# Tuning a Minibinder Against an Acyl Carrier Protein

The target was an acyl carrier protein from an unclassified Nocardia. Its binding site was a largely helical surface where hydrophobic side chains lay among many acidic ones.

Target sequence: MTTSFDIDTLREILLECAGELEGIEQIDNIADTEFDDLGYDSIALLETAARVEQRFGIKISDDAFDELTTPRAFVEYVVAELVPAEELLSGTVSA

Starting 94-residue minibinder: SPSAAGAGSRRRRRRRRRFRRLLFRLLRLTLRVLGRQYADEPGGPARTRSIARRIDDAVVRGDERAARRILRRYVRDPRHLREALRLLEAAMAV

A model of the two together, with the target as the first chain:
């Protein structure tokens, strides 16, 4: 099973939780701009993280979340948490 | 040598990041605790978000007394309340 997560996936979930933010279209490099500087509401960002955990079956610890300050950092973390199919040894059904 | 202006800018960025980390830990704890507290109530998720937003607003405007009052009013479990108050105090001290 291959599950993908990228910046567009995160953008869609952010839109669901925070709606469209004014002026975000004017930002050249959204991926590397801190969420604080993008203007995201703290509660909306936390709801976004919870939605990602639920939808993709991952856990984002408080320590991990401390480092997710930009969309790129968030996406990279989620991608790393998703188990690649080859690491599962091609459909391993038991430990 | 780094200029005094450059050193001040890096220090302000570190304080802002530490404040954000502590605030988010406070809000994540609050959302989890209140989410469980109100899980059986109609409208529980909206109530949980509303209380968390009021705490967020109070902290962002520097009103520690208001944030403390809200936490004491709504967080029922003494262990969770103590943890939330510690996070609040740490965030306000940044």
């Amino acid at each position: 099973m291959t599950t993908s997560f990228d910046i567009d996936t995160l953008r869609e979930i952010l839109l669901e939780c925070a709606g469209e933010l004014e002026g975000i279209e004017q930002i050249d490099n959204i991926a590397d701009t801190e969420f604080d500087d993008l203007g995201y509401d703290s509660i909306a960002l936390l709801e976004t993280a919870a939605r990602v955990e639920q939808r993709f079956g991952i856990k984002i610890s408080d320590d991990a979340f401390d480092e997710l300050t930009t969309p790129r950092a968030f996406v990279e973390y989620v991608v790393a948490e998703l188990v690649p199919a080859e690491e599962l040894l091609s459909g391993t059904v038991s430990a | 040598s780094p200029s005094a202006a450059g050193a001040g800018s890096r220090r302000r960025r570190r304080r802002r990041r530490r404040f954000r980390r502590l605030l988010f830990r406070l809000l994540r704890l609050t959302l989890r605790v209140l989410g469980r507290q109100y899980a059986d109530e109609p409208g529980g998720p909206a109530r949980t978000r509303s209380i968390a937003r009021r705490i967020d607003d109070a902290v962002v405007r520097g009103d520690e007394r208001a944030a403390r009052r809200i936490l004491r009013r709504y967080v029922r479990d003494p262990r969770h309340l103590r943890e939330a108050l510690r996070l609040l105090e740490a965030a306000m001290a940044v």

All structures and binding outcomes here were computed, and none was measured.

From binder helix 1, Phe24, Leu27 and Leu31 covered a target patch formed by Ser42, Ile43, Leu46 and Phe65, while Arg20, Arg21, Arg25 and Arg28 paired with surrounding carboxylates. From helix 2, Arg49 and Arg53 bridged to target Glu47 and Asp41, respectively. Each variant was built on, and compared with, the best design so far, called the working design.

## Helix 1 and its neighbours

With R20F and R21F, the variant was predicted to be a far poorer binder than the starting design. These helix 1 arginines had formed salt bridges with target Asp36 and Glu67, which phenylalanine cannot do. No reliable pose emerged, so lost charge pairing was only a plausible cause.

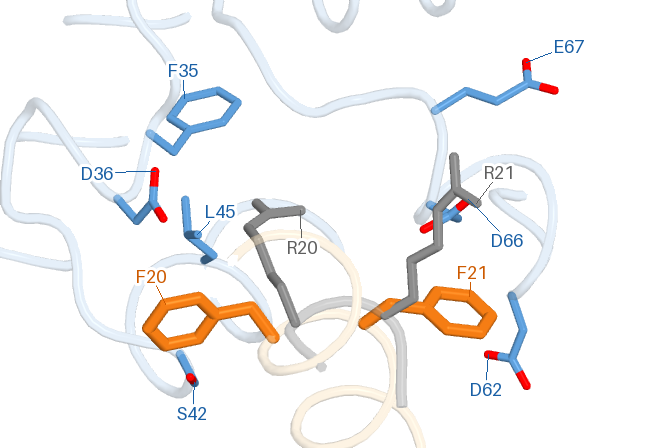
R20F and R21F near target Asp36, Asp66 and Glu67, with old side chains gray, new ones orange and target residues blue. The close-ups each come from a single predicted structure, whose polar contacts are dashed; the text follows the consensus of the predictions, so the two can differ.

The G6S and F24M mutations boosted predicted affinity. Binder position 6 made no consistent contact before or after, and Met24 lay against target Ser42, Leu46 and Phe65, just as phenylalanine had. Flexible methionine may have fitted better, but the contacts did not explain the gain. Both mutations entered the working design.

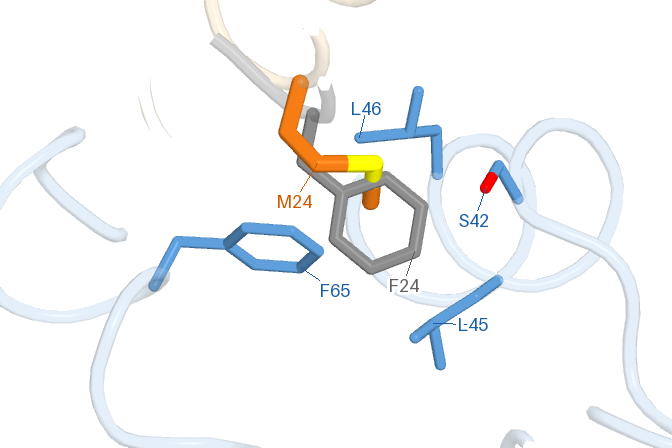
F24M among target Ser42, Leu45, Leu46 and Phe65.

Introduced together, R32P and D56T were a severe setback for modelled binding. Binder Arg32 had paired with target Glu53, and Asp56 on helix 2 had grazed target Ser42. The variant could not be placed with confidence. Proline removed a charge and may have distorted helix 1, though its effect could not be separated from threonine's.

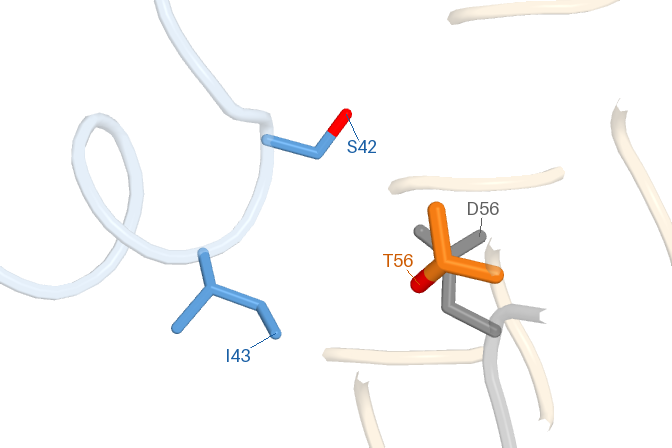
D56T beside target Ser42 and Ile43.

The binder with R20F and R21E was a far weaker predicted hit than the working design. The arginines had bridged to target Asp36 and Asp66, whereas neither replacement held a lasting contact. The acidic surface may also have repelled the new glutamate.

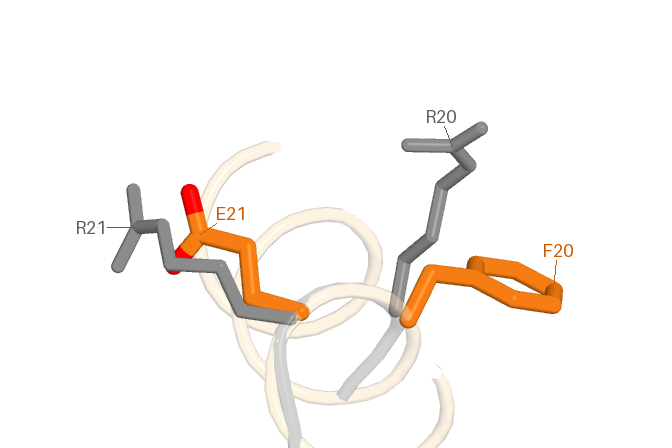
R20F and R21E, with the old binder laid onto the new pose.

The R21L and L27I variant's computed affinity was far lower. Binder Leu21 still touched target Asp66 but could not pair with its charge, and binder Arg25 lost its bridge to the same residue. Position 27 exchanged target Ile43 for Leu46, while binder Met24 left target Ser42. New packing between binder Ala52 and target Ile43 apparently did not compensate.

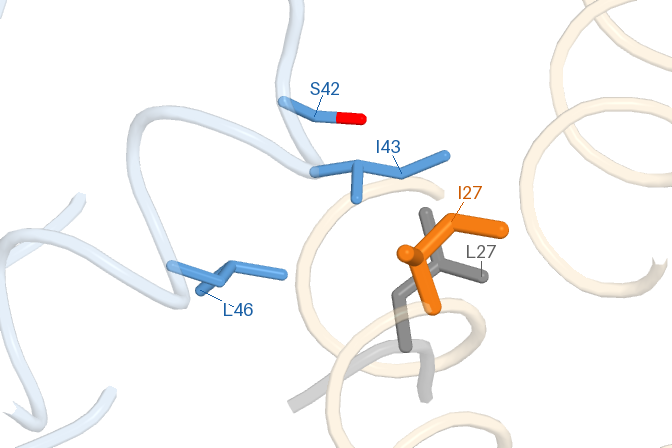
L27I near target Ser42, Ile43 and Leu46.

## Helix 2 and the acidic rim

With R49K and D56R in helix 2, the variant was predicted to bind better than the working design. Lys49 kept the salt bridge to target Glu47 and the packing against Ile43. Where Asp56 had only brushed target Ser42, Arg56 hydrogen-bonded to it and bridged to Asp41. Reversing a negative charge near a carboxylate plausibly helped, although neither mutation was tested alone. Both were carried forward.

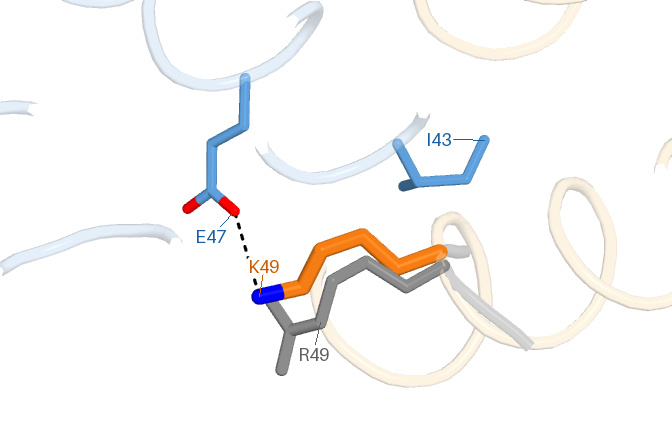
R49K beside target Ile43 and Glu47.

The R20Y and A52F mutations badly compromised predicted affinity, leaving no dependable pose. Tyrosine could not reproduce binder Arg20's salt bridge to target Asp36. Binder Ala52 had sat just within reach of target Ile43, where a phenyl ring may have been too bulky.

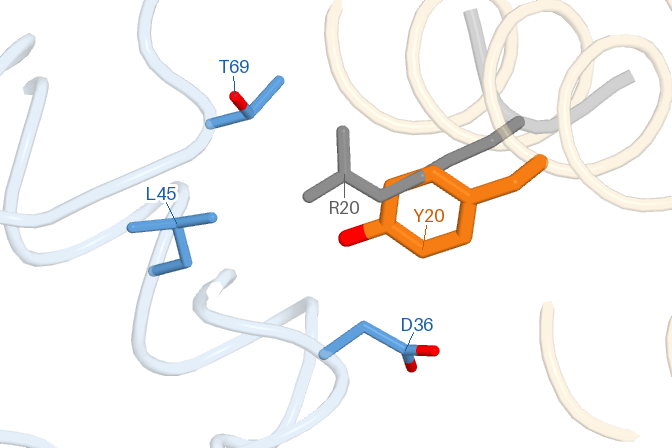
R20Y near target Asp36, Leu45 and Thr69.

Introduced into helix 2, R53D and R56M were a setback for modelled binding. Both arginines had bridged to target Asp41. Asp53 now scarcely reached target Ile43, and Met56 packed against it but gave up the hydrogen bond to Ser42. Hydrophobic contact seemed an inadequate replacement for the charge pairs.

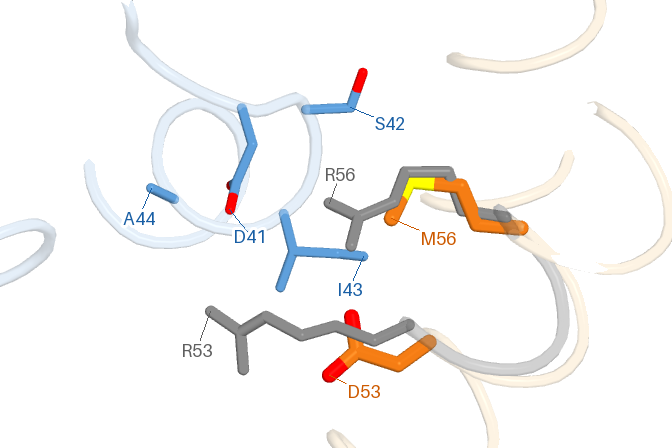
R53D and R56M near target Asp41, Ser42 and Ile43.

The binder with R20I and R56K was a much weaker hit in the predictions. Ile20 rested against target Asp66 instead of pairing with Asp36, and binder Arg25 lost its bridge to Asp66. Binder Lys56 retained the salt bridge to target Asp41 but not the hydrogen bond to Ser42, so conserving the charge preserved only part of arginine's role.

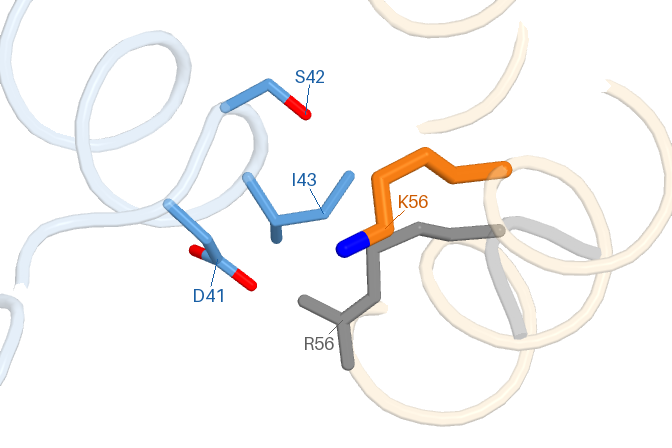
R56K beside target Asp41, Ser42 and Ile43.

For the A52R and R53K variant, expected affinity fell far below the working design's. Binder Arg52 gained a bridge to target Glu47, as did binder Arg17 to target Glu34. However, Lys53 no longer paired with target Asp41, and binder Leu27 and Leu31 both came off target Ile43. The added bridges seemed worth less than the contacts lost.

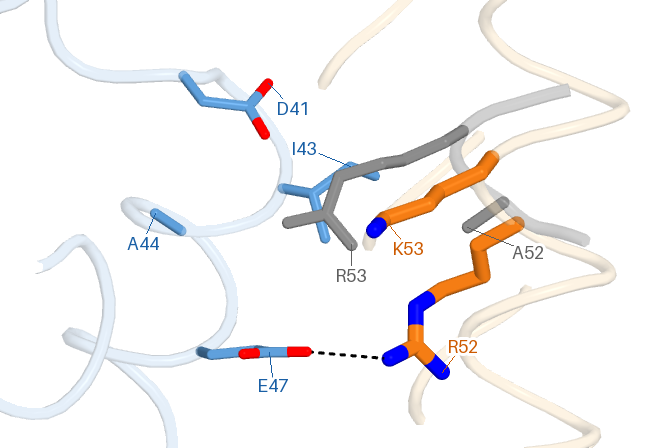
A52R and R53K near target Asp41, Ile43 and Glu47.

## In and around the hydrophobic patch

With R20Y and L27S, the variant was predicted to be a far poorer binder. Tyr20 touched target Asp36 without a salt bridge, and Ser27 traded packing against target Ile43 for a hydrogen bond to Ser42. Despite new contacts elsewhere on helix 1, binder Arg56 lost its links to target Asp41 and Ser42, suggesting that the disturbance had spread to helix 2.

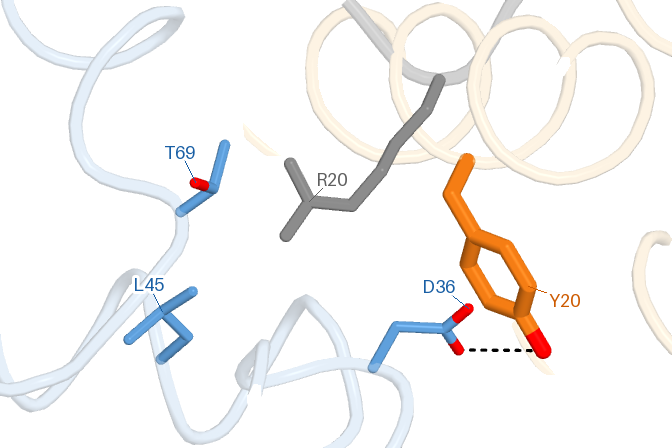
R20Y with target Asp36, Leu45 and Thr69.

The L27Q and R53K mutations sharply reduced computed affinity. Binder Gln27 kept contact with target Ile43, added Leu46 and hydrogen-bonded to Ser42, while Lys53 again lacked the bridge to target Asp41. That loss, or the cost of placing a polar amide against a hydrophobic patch, could have outweighed the gains.

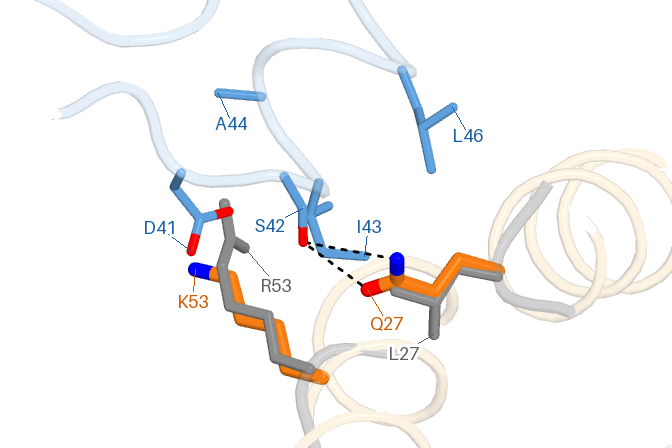
L27Q and R53K near target Asp41, Ser42, Ile43 and Leu46.

Introduced together, R28N and R56E were a major setback for predicted binding. Binder Arg28 had lain across target Leu46, bridged Glu53 and Asp62, and hydrogen-bonded to the Ile60 backbone. The shorter Asn28 managed only the Leu46 packing and a hydrogen bond to Asp62. Binder Glu56 still bonded to target Ser42, but its charge probably opposed Asp41.

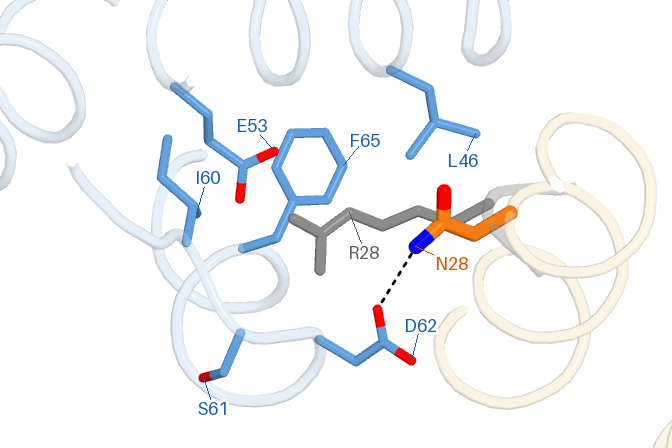
R28N among target Leu46, Glu53, Ile60 and Asp62.

The binder with L31Q and R56Q was modelled as a far weaker hit. Leu31 had packed against target Ile43 and Leu46, which Gln31 only skimmed. Gln56 hydrogen-bonded to target Asp41 and the backbone of Ser42 and Ile43, but formed no salt bridge. Those bonds, and new bridges from binder Arg16 and Arg17, apparently could not replace the lost packing and charge.

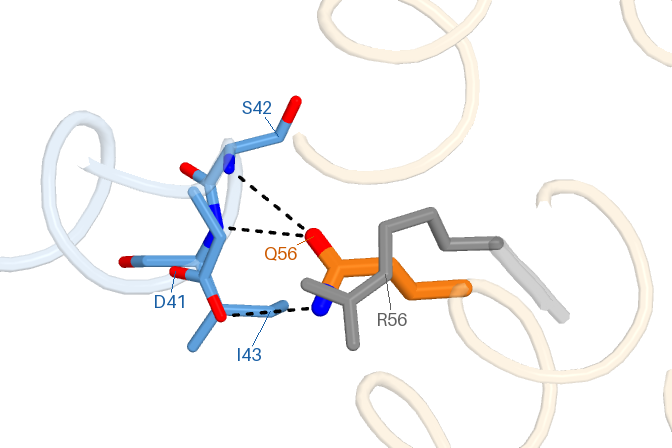
R56Q beside target Asp41, Ser42 and Ile43.

## Charged positions across both helices

The R28M and K49R variant's predicted affinity was much lower, and its pose shifted. Met28 settled against target Leu46, Ala49 and Ala50 without arginine's polar links. Binder Arg49 kept the bridge to target Glu47 and also reached Cys17 and Ala18. Although new bridges formed elsewhere, binder Arg20 and Arg21 left target Asp36 and Asp66, hinting that Arg28 had helped to position helix 1.

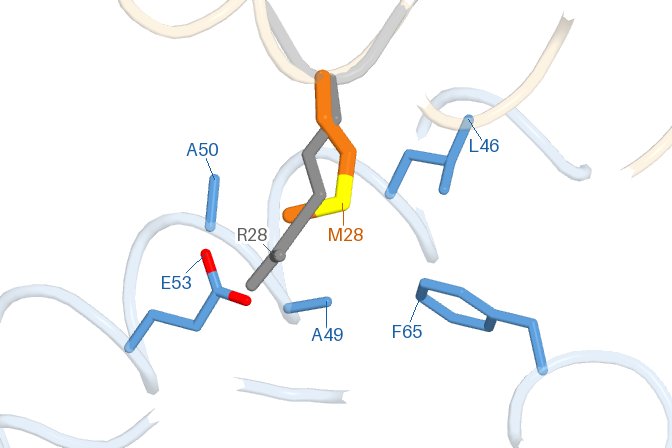
R28M near target Leu46, Ala49, Ala50 and Glu53, with the old binder laid onto the new pose.

With R21L and R56L, the variant was expected to bind far more poorly. Leu21 preserved contact with target Asp66, but Leu56 exchanged the polar bonds to target Asp41 and Ser42 for packing against Ile43. Binder Leu31 and Lys49 both lost hold of Ile43, so the new leucine may merely have displaced existing packing.

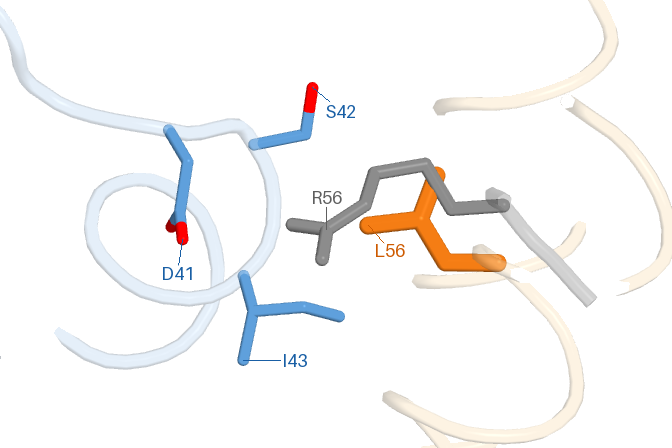
R56L beside target Asp41, Ser42 and Ile43.

The R25M and R53I mutations severely compromised modelled affinity. Binder Arg25 had bridged to target Asp63 and Asp66, and Arg53 to target Asp41. Their neutral replacements only grazed target Asp62 and Ile43, respectively. The pose moved, and binder Met24 and Leu27 lost hydrophobic contacts, suggesting that the charge pairs had also kept the core aligned.

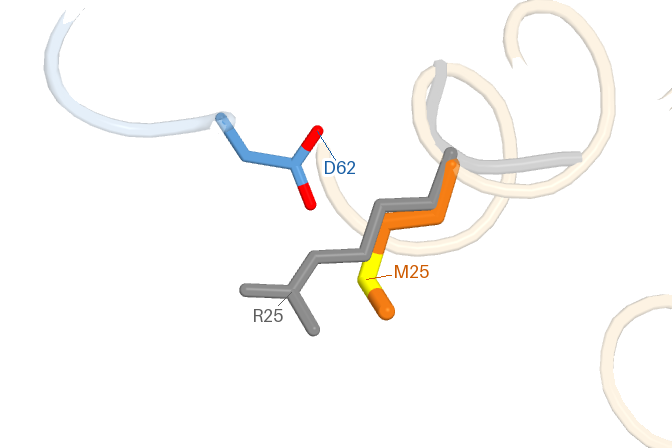
R25M near target Asp62, with the old binder laid onto the new pose.

## The interface as a whole

The best design carried G6S, F24M, R49K and D56R. It had a confidently modelled interface and was predicted to bind far better than the start.

Final sequence: SPSAASAGSRRRRRRRRRFRRLLMRLLRLTLRVLGRQYADEPGGPARTKSIARRIRDAVVRGDERAARRILRRYVRDPRHLREALRLLEAAMAV

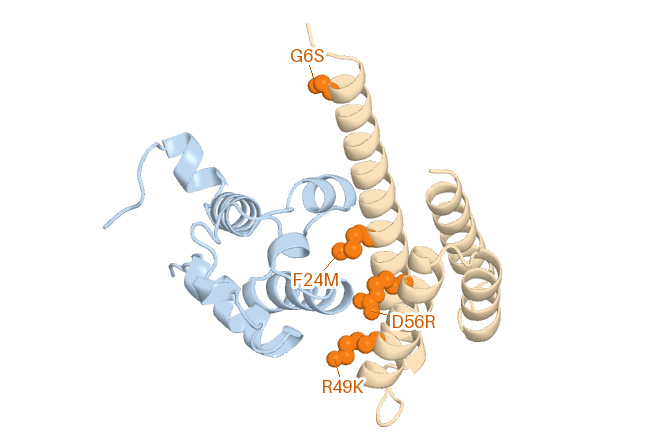
The final complex, with the target pale blue, the binder pale orange and side chains that differ from the start as orange spheres.

The predictions favored a hydrophobic centre ringed by positive charge. At the centre, binder Met24, Leu27 and Leu31 covered target Ile43, Leu46 and Phe65. Around them on helix 1, long arginines reached the target's carboxylates: Arg20 to Asp36, Arg25 to Asp63 and Asp66, and Arg28 to Glu53 and Asp62, with Arg21 resting against Asp66. On helix 2, Lys49 paired with target Glu47, while Arg53 and Arg56 shared target Asp41, the latter also bonding to Ser42.

Because mutations came in pairs, the needs of individual positions remained inferences. Taken together, the predictions argued against neutral or acidic replacements for these arginines, lysine at binder position 53 or 56, polar residues at 27 or 31, bulky ones at 52, and proline in helix 1. They favored keeping the central packing and its surrounding salt bridges intact over trading either for new contacts.